User: The target is a SKP1-like protein from pineapple, Ananas comosus. Where does this nanobody sit on it?

Target: MATTGASDGASAAKKEGLVTLMSGDGEIFEVEAAAVAALSVTIRHAIEEGFGDRPIPLPIVGARALALAVEYCRKHHSLGGGAGEDSAAYDDELRAFDHNLAKVDRDTLFDLIEAANYLEIEGLLNLMCRTVAEMMKGKSVEELRRTFDVSNDYTPEEEEEVRREVSWALD

Starting nanobody: QVQLQESGGGLVQAGGSLRLSCKASGIILSKYDTTWYRQAPGKERELVALIYIGDMTYTVDSVKGRFTISRDNVQNTVYLEMNNLKPEDTAVYYCNARVFGTPEEYWGQGTQVTVSS

Computed backbone of the complex, before any changes:
Amino acid sequence: MATTGASDGASAAKKEGLVTLMSGDGEIFEVEAAAVAALSVTIRHAIEEGFGDRPIPLPIVGARALALAVEYCRKHHSLGGGAGEDSAAYDDELRAFDHNLAKVDRDTLFDLIEAANYLEIEGLLNLMCRTVAEMMKGKSVEELRRTFDVSNDYTPEEEEEVRREVSWALD
Amino acid sequence: QVQLQESGGGLVQAGGSLRLSCKASGIILSKYDTTWYRQAPGKERELVALIYIGDMTYTVDSVKGRFTISRDNVQNTVYLEMNNLKPEDTAVYYCNARVFGTPEEYWGQGTQVTVSS
Repeated sequence: MATTGASDGASAAKKEGLVTLMSGDGEIFEVEAAAVAALSVTIRHAIEEGFGDRPIPLPIVGARALALAVEYCRKHHSLGGGAGEDSAAYDDELRAFDHNLAKVDRDTLFDLIEAANYLEIEGLLNLMCRTVAEMMKGKSVEELRRTFDVSNDYTPEEEEEVRREVSWALD
Repeated sequence: QVQLQESGGGLVQAGGSLRLSCKASGIILSKYDTTWYRQAPGKERELVALIYIGDMTYTVDSVKGRFTISRDNVQNTVYLEMNNLKPEDTAVYYCNARVFGTPEEYWGQGTQVTVSS
């Protein structure tokens, strides 16, 4: 007999193969479990321990950073596992995707570094760190000030301190 | 000995309000994810609202805006404030405490909420 279990579709719209993530500011993301678990060690462990039946809270990951991290996981899962005749075309597509993803503003870039680290998404963390290193390469102290929105009114001592702080990134 | 004790249930008219309490002994609720479930006659037990370690909260869509979960760390109690109650909210409400990364889980005995039309 057909059940009156209309609630399986009405009250808890759980879809097979999906997991629910909750950003630190409370936004809900329904995402393919296979995609995020393949790339995020943190989310994979939560699912394996039986916490995939409720929103997985990500308290230090803001909604914008989470949205971008999810896009990364989706793209890299769908194309990164591509074997066969068109693997070079997939590599080019992923490279273009990563390049466009890295065009975020400075604050979002650092939020993504924190998110990738928290979520243990190694590829995203590496991409974001390389992006920071490239932004610093070849820049004078004055150019770094403009890039990182710092004041031009530094004293000579402060200028030398800024130069020291960024010099490690140029080696 | 760990105990979760629910209270605050009862009979209320549609549109009314109740506040459920889940008082814990033997554990400190701020170190657990605390969840309110409900089970209506003939239905599966379903999650209603939860408060995570770190005070993030989640409420299912069917009661969002009407139910609010909160925690009082001094009283070691988690509350479910239920407003604008409807007959379909009639159920036994259960408190659950659980922590990510361990098999540790505790349940209360439940409290009956009945909403008359």

Model: The site spans a strand at target Met22, a helix carrying Ala46 and Glu49, and loop residues Phe51, Arg54, Pro55 and Pro57. The nanobody meets it with CDR2, CDR3 and framework residues. Numbering is sequential along each chain. Every structure and binding outcome here is computed, with nothing measured.

User: Each step builds on the best design so far, the parent. What does swapping binder tyrosine 52 to phenylalanine do to the interaction?

Model: It is predicted to loosen it greatly. In CDR2, Tyr52 rests against target Met22 and Pro57 and hydrogen-bonds to the Pro55 backbone. Phenylalanine lacks the hydroxyl and yields no reliable pose, suggesting that this bond anchors the loop.

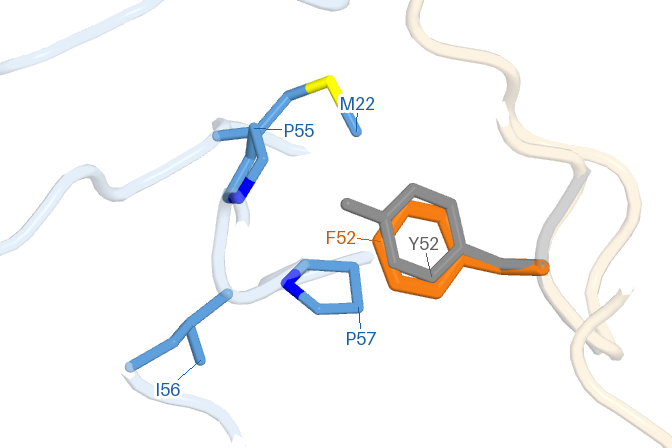
Tyrosine 52 (gray) to phenylalanine (orange), overlaid on the parent's pose, with target Met22, Pro55 and Pro57 in blue. Here and below, any dashes link polar atoms that lie close in one sampled model; the text goes by what most predictions agree on, which may be fewer bonds.

User: Explain what phenylalanine 100 to leucine does to binding.

Model: It enhances predicted binding, and this variant becomes the parent. Phe100 in CDR3 contacts target Ala46 and Phe51. Leucine keeps both and adds Glu49 as the pose shifts, so a smaller hydrophobic side chain may fit this helix better.

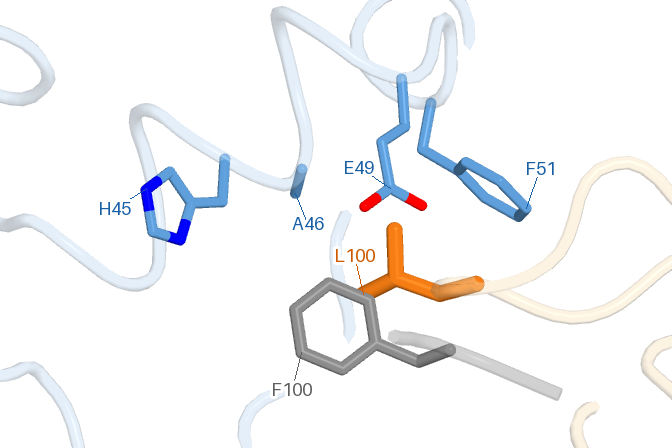
Phenylalanine 100 to leucine, beside target His45, Ala46, Glu49 and Phe51.

User: How does leucine 50 to glutamate change affinity?

Model: It lowers predicted affinity sharply. Leu50 in CDR2 lies against target Arg54, and although glutamate could in principle pair with arginine, no dependable pose emerges. The position probably needs nonpolar contact.

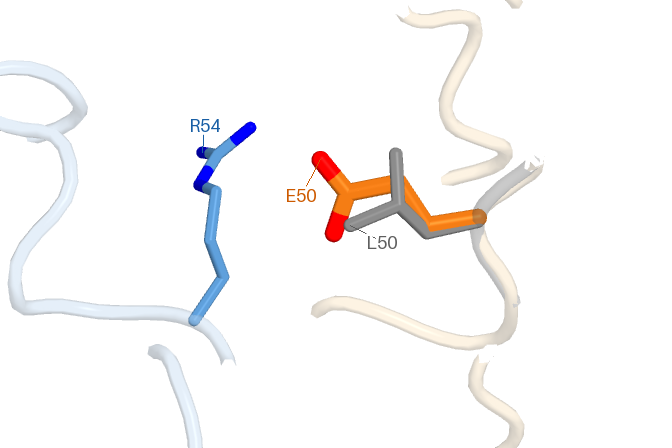
Leucine 50 to glutamate, overlaid on the parent's pose by target Arg54.

User: Does the glycine 101 to leucine variant bind less or more avidly than the parent?

Model: Far less avidly, as modelled. The backbone of Gly101 in CDR3 hydrogen-bonds to target Glu49, whereas the variant has no convincing placement. Leucine may crowd the helix or disfavor a backbone shape that glycine allows.

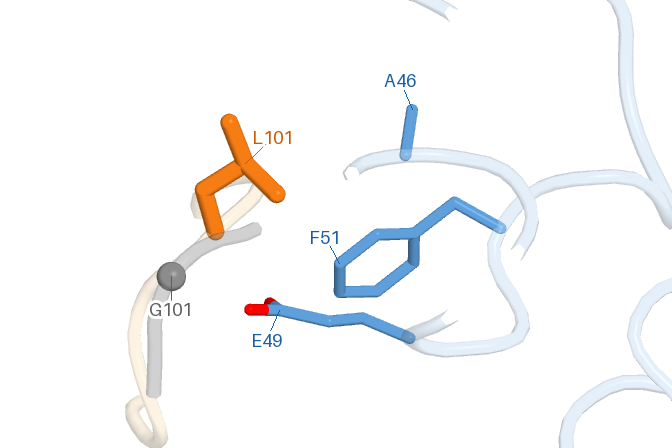
Glycine 101 to leucine, near target Ala46, Glu49 and Phe51.

User: Is aspartate 33 to leucine a gain or a loss for binding?

Model: A predicted loss. Asp33 in CDR1 only grazes target Phe51, while leucine meets Met136 in a different pose. The added hydrophobic surface may favor a poorer arrangement elsewhere.

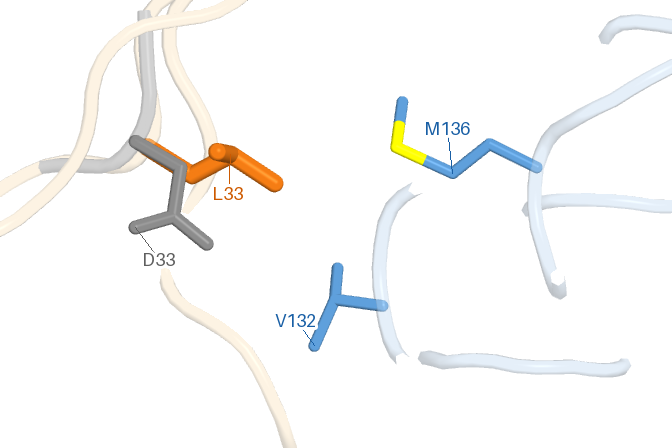
Aspartate 33 to leucine, with the parent overlaid on the new pose near target Val132 and Met136.

User: Does threonine 57 to proline weaken binding?

Model: Yes, it is expected to. Either residue at this CDR2 position just brushes target Met22. The pose shifts, and binder Met56 gains contact with target Pro57, so the contacts don't explain the loss. Proline may constrain the backbone unfavorably.

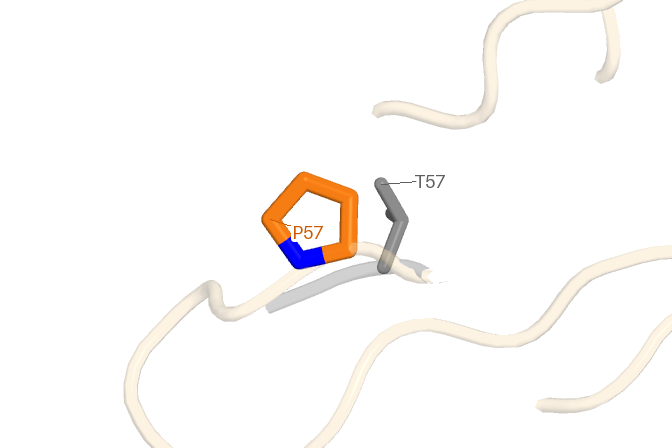
Threonine 57 to proline, with no target residue close enough to draw.

User: Say what leucine 50 to tyrosine does to the interaction.

Model: It loosens the modelled interaction severely. Leucine's contact with target Arg54 gives way to an uncertain placement. The ring is perhaps too bulky, so size may matter here alongside polarity.

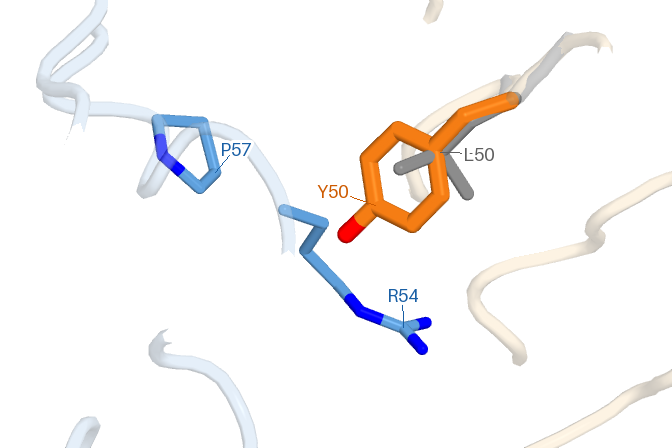
Leucine 50 to tyrosine, overlaid on the parent's pose by target Arg54 and Pro57.

User: Explain how methionine 56 to glutamate affects binding.

Model: It greatly impairs predicted binding. Met56 in CDR2 nestles among target Met22, Gly24 and Pro59, and the swap leaves no trustworthy pose. Burying a charge against this largely nonpolar patch is probably costly.

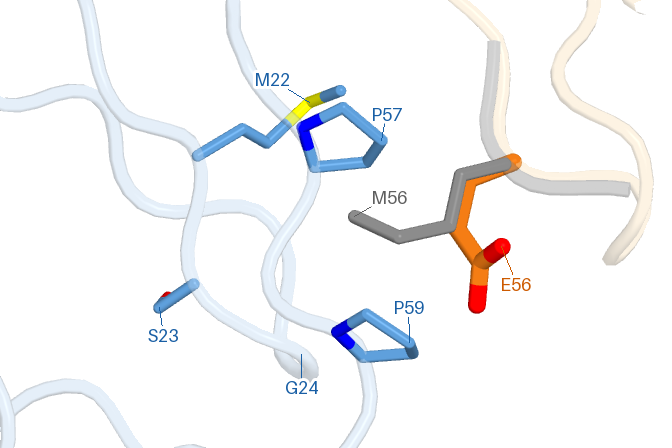
Methionine 56 to glutamate, overlaid on the parent's pose by target Met22, Gly24, Pro57 and Pro59.

User: How does tyrosine 52 to phenylalanine change affinity now that the parent carries Leu100?

Model: Computed affinity again falls steeply. Tyr52 still touches target Met22 and Pro57 and bonds to the Pro55 backbone, while the variant cannot be placed reliably. The hydroxyl appears important in both backgrounds.

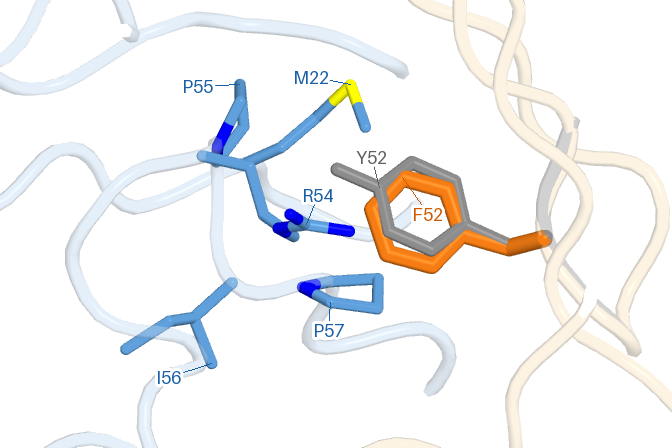
Tyrosine 52 to phenylalanine, overlaid on the parent's pose by target Met22, Arg54, Pro55 and Pro57.

User: Does the threonine 35 to tyrosine variant bind less or more avidly?

Model: Much less avidly, by prediction. Thr35 in CDR1 makes only glancing contact with target Arg54, and tyrosine gives no settled pose. There may be too little room for a ring beside that arginine.

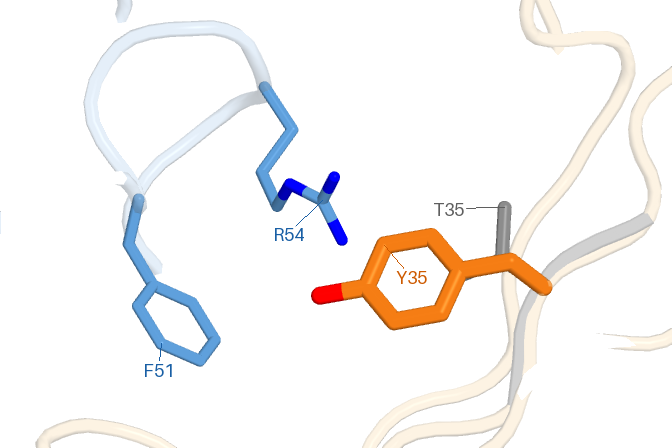
Threonine 35 to tyrosine, overlaid on the parent's pose by target Phe51 and Arg54.

User: Is tyrosine 58 to asparagine a gain or a loss?

Model: A large predicted loss. Tyr58 in CDR2 lies against target Pro55, and with asparagine the complex becomes uncertain. Aromatic rings pair well with proline, offering a surface that a small amide probably cannot replace.

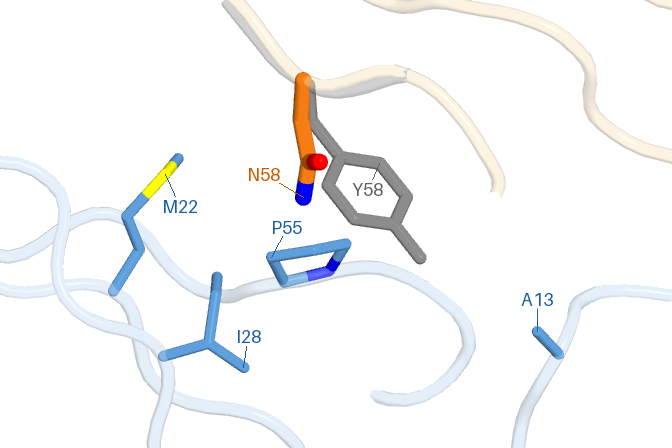
Tyrosine 58 to asparagine, overlaid on the parent's pose by target Met22, Ile28 and Pro55.

User: Does arginine 98 to histidine weaken binding?

Model: Yes, drastically in the prediction. Despite the like charge of nearby target Arg54, Arg98 in CDR3 contacts target Phe51 and hydrogen-bonds to the Glu49 backbone. Histidine yields no credible pose, perhaps because it is too short to do both.

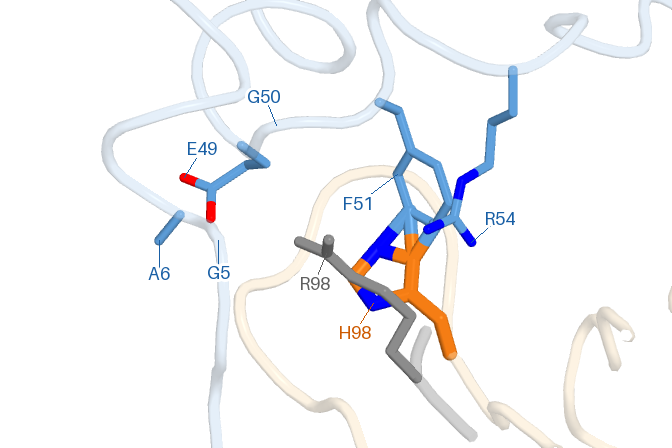
Arginine 98 to histidine, near target Glu49, Gly50, Phe51 and Arg54.

User: What does tyrosine 58 to leucine do to the interaction?

Model: It is predicted to loosen it greatly. Without the ring against target Pro55, the nanobody again lacks a clear placement. Hydrophobicity alone seems insufficient here.

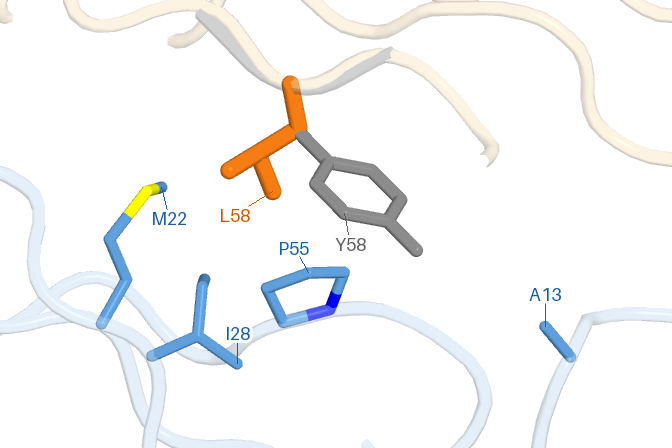
Tyrosine 58 to leucine, overlaid on the parent's pose by target Met22, Ile28 and Pro55.

User: Explain what glutamate 105 to threonine does to binding.

Model: It impairs modelled binding. Neither residue at this CDR3 position touches the target steadily, but the pose shifts. Binder Arg98 trades its hydrogen bond to the target's Glu49 backbone for one to the Gly50 backbone and gains a salt bridge with Asp53. Binder Met56 also reaches target Pro57. These changes don't readily explain the loss.

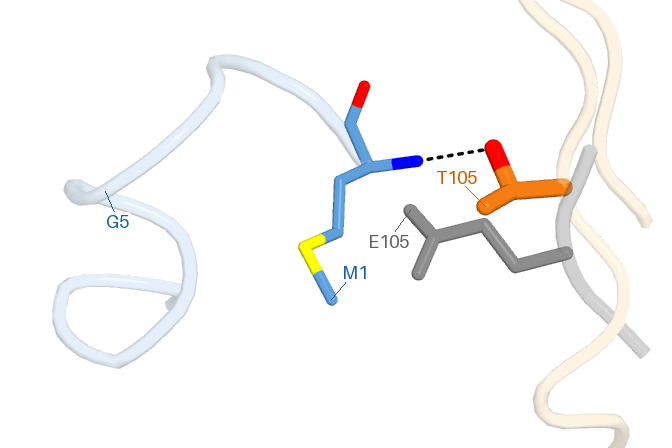
Glutamate 105 to threonine, with target Met1 and Gly5.

User: How does leucine 50 to isoleucine change affinity?

Model: It raises predicted affinity greatly, and the swap joins Leu100 in the new parent. Isoleucine keeps the contact with target Arg54, while the pose shifts and binder Met56 gains target Pro57. Branching nearer the backbone may seat CDR2 better, without glutamate's charge or tyrosine's bulk. The added Met56 contact cannot be the whole reason, since it also appears in two losing steps.

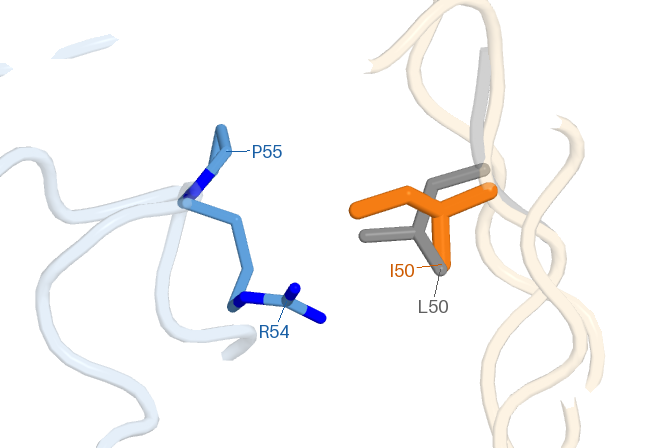
Leucine 50 to isoleucine, beside target Arg54 and Pro55.

User: Does the methionine 56 to tyrosine variant bind less or more avidly than this parent?

Model: Far less avidly, as computed. Tyrosine keeps target Gly24 and Pro59 and adds a hydrogen bond to the Pro59 backbone, but loses Met22 and Pro57. Flexible, nonpolar methionine seems to cover this patch better than a rigid ring.

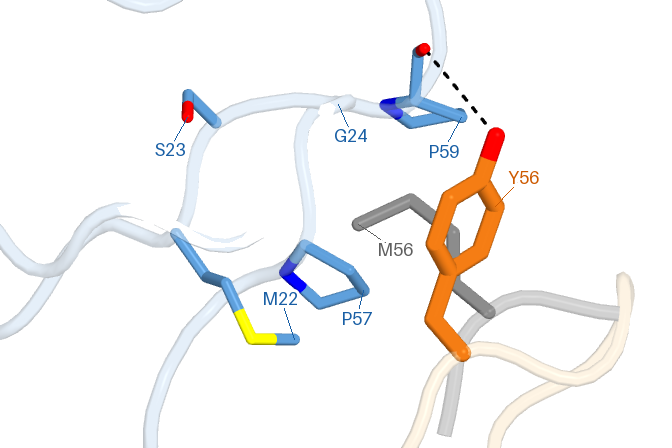
Methionine 56 to tyrosine, among target Met22, Gly24, Pro57 and Pro59.

User: Is tyrosine 58 to histidine a gain or a loss?

Model: A predicted loss. Both rings contact target Pro55, so contacts alone don't explain it. Histidine may preserve part of tyrosine's flat surface, which would fit the heavier losses with asparagine and leucine, though those steps use an earlier parent.

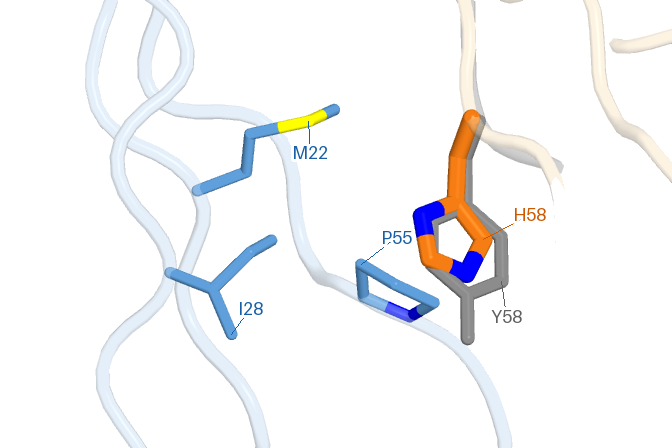
Tyrosine 58 to histidine, near target Met22, Ile28 and Pro55.

User: Which design is best overall, and what does this target want?

Model: The best combines leucine 50 to isoleucine with phenylalanine 100 to leucine. It is predicted to bind far better than the start, with a confidently modelled interface.

Final nanobody: QVQLQESGGGLVQAGGSLRLSCKASGIILSKYDTTWYRQAPGKERELVAIIYIGDMTYTVDSVKGRFTISRDNVQNTVYLEMNNLKPEDTAVYYCNARVLGTPEEYWGQGTQVTVSS

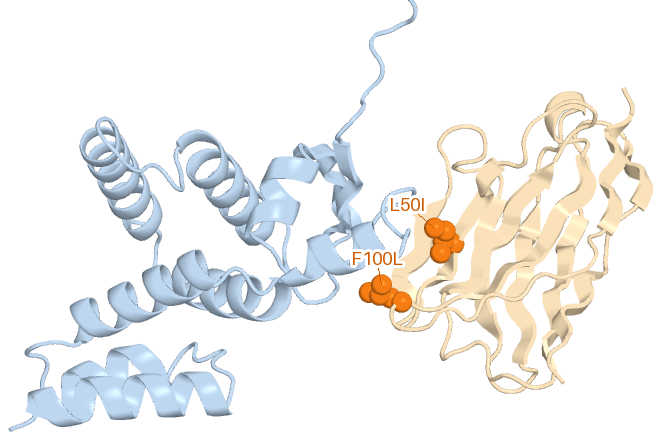
The whole final complex, with the target pale blue, the binder pale orange, and binder Ile50 and Leu100 as orange spheres.

The predictions favor surrounding target Arg54 with a hydrogen bond from binder Tyr37 and nonpolar contact from Leu47 and position 50, where isoleucine does best of those tried. Across target Met22 and the proline-rich loop, they favor binder Tyr52 with its hydroxyl, flexible Met56 and aromatic Tyr58. Around target Ala46, Glu49 and Phe51, they favor the binder's long Arg98, aliphatic Leu100 and small Gly101.

They disfavor glutamate at binder positions 50 and 56, tyrosine at 35, 50 and 56, and leucine at 101. Even positions with little contact need care, since leucine at 33, proline at 57 and threonine at 105 each move the pose and lower predicted binding.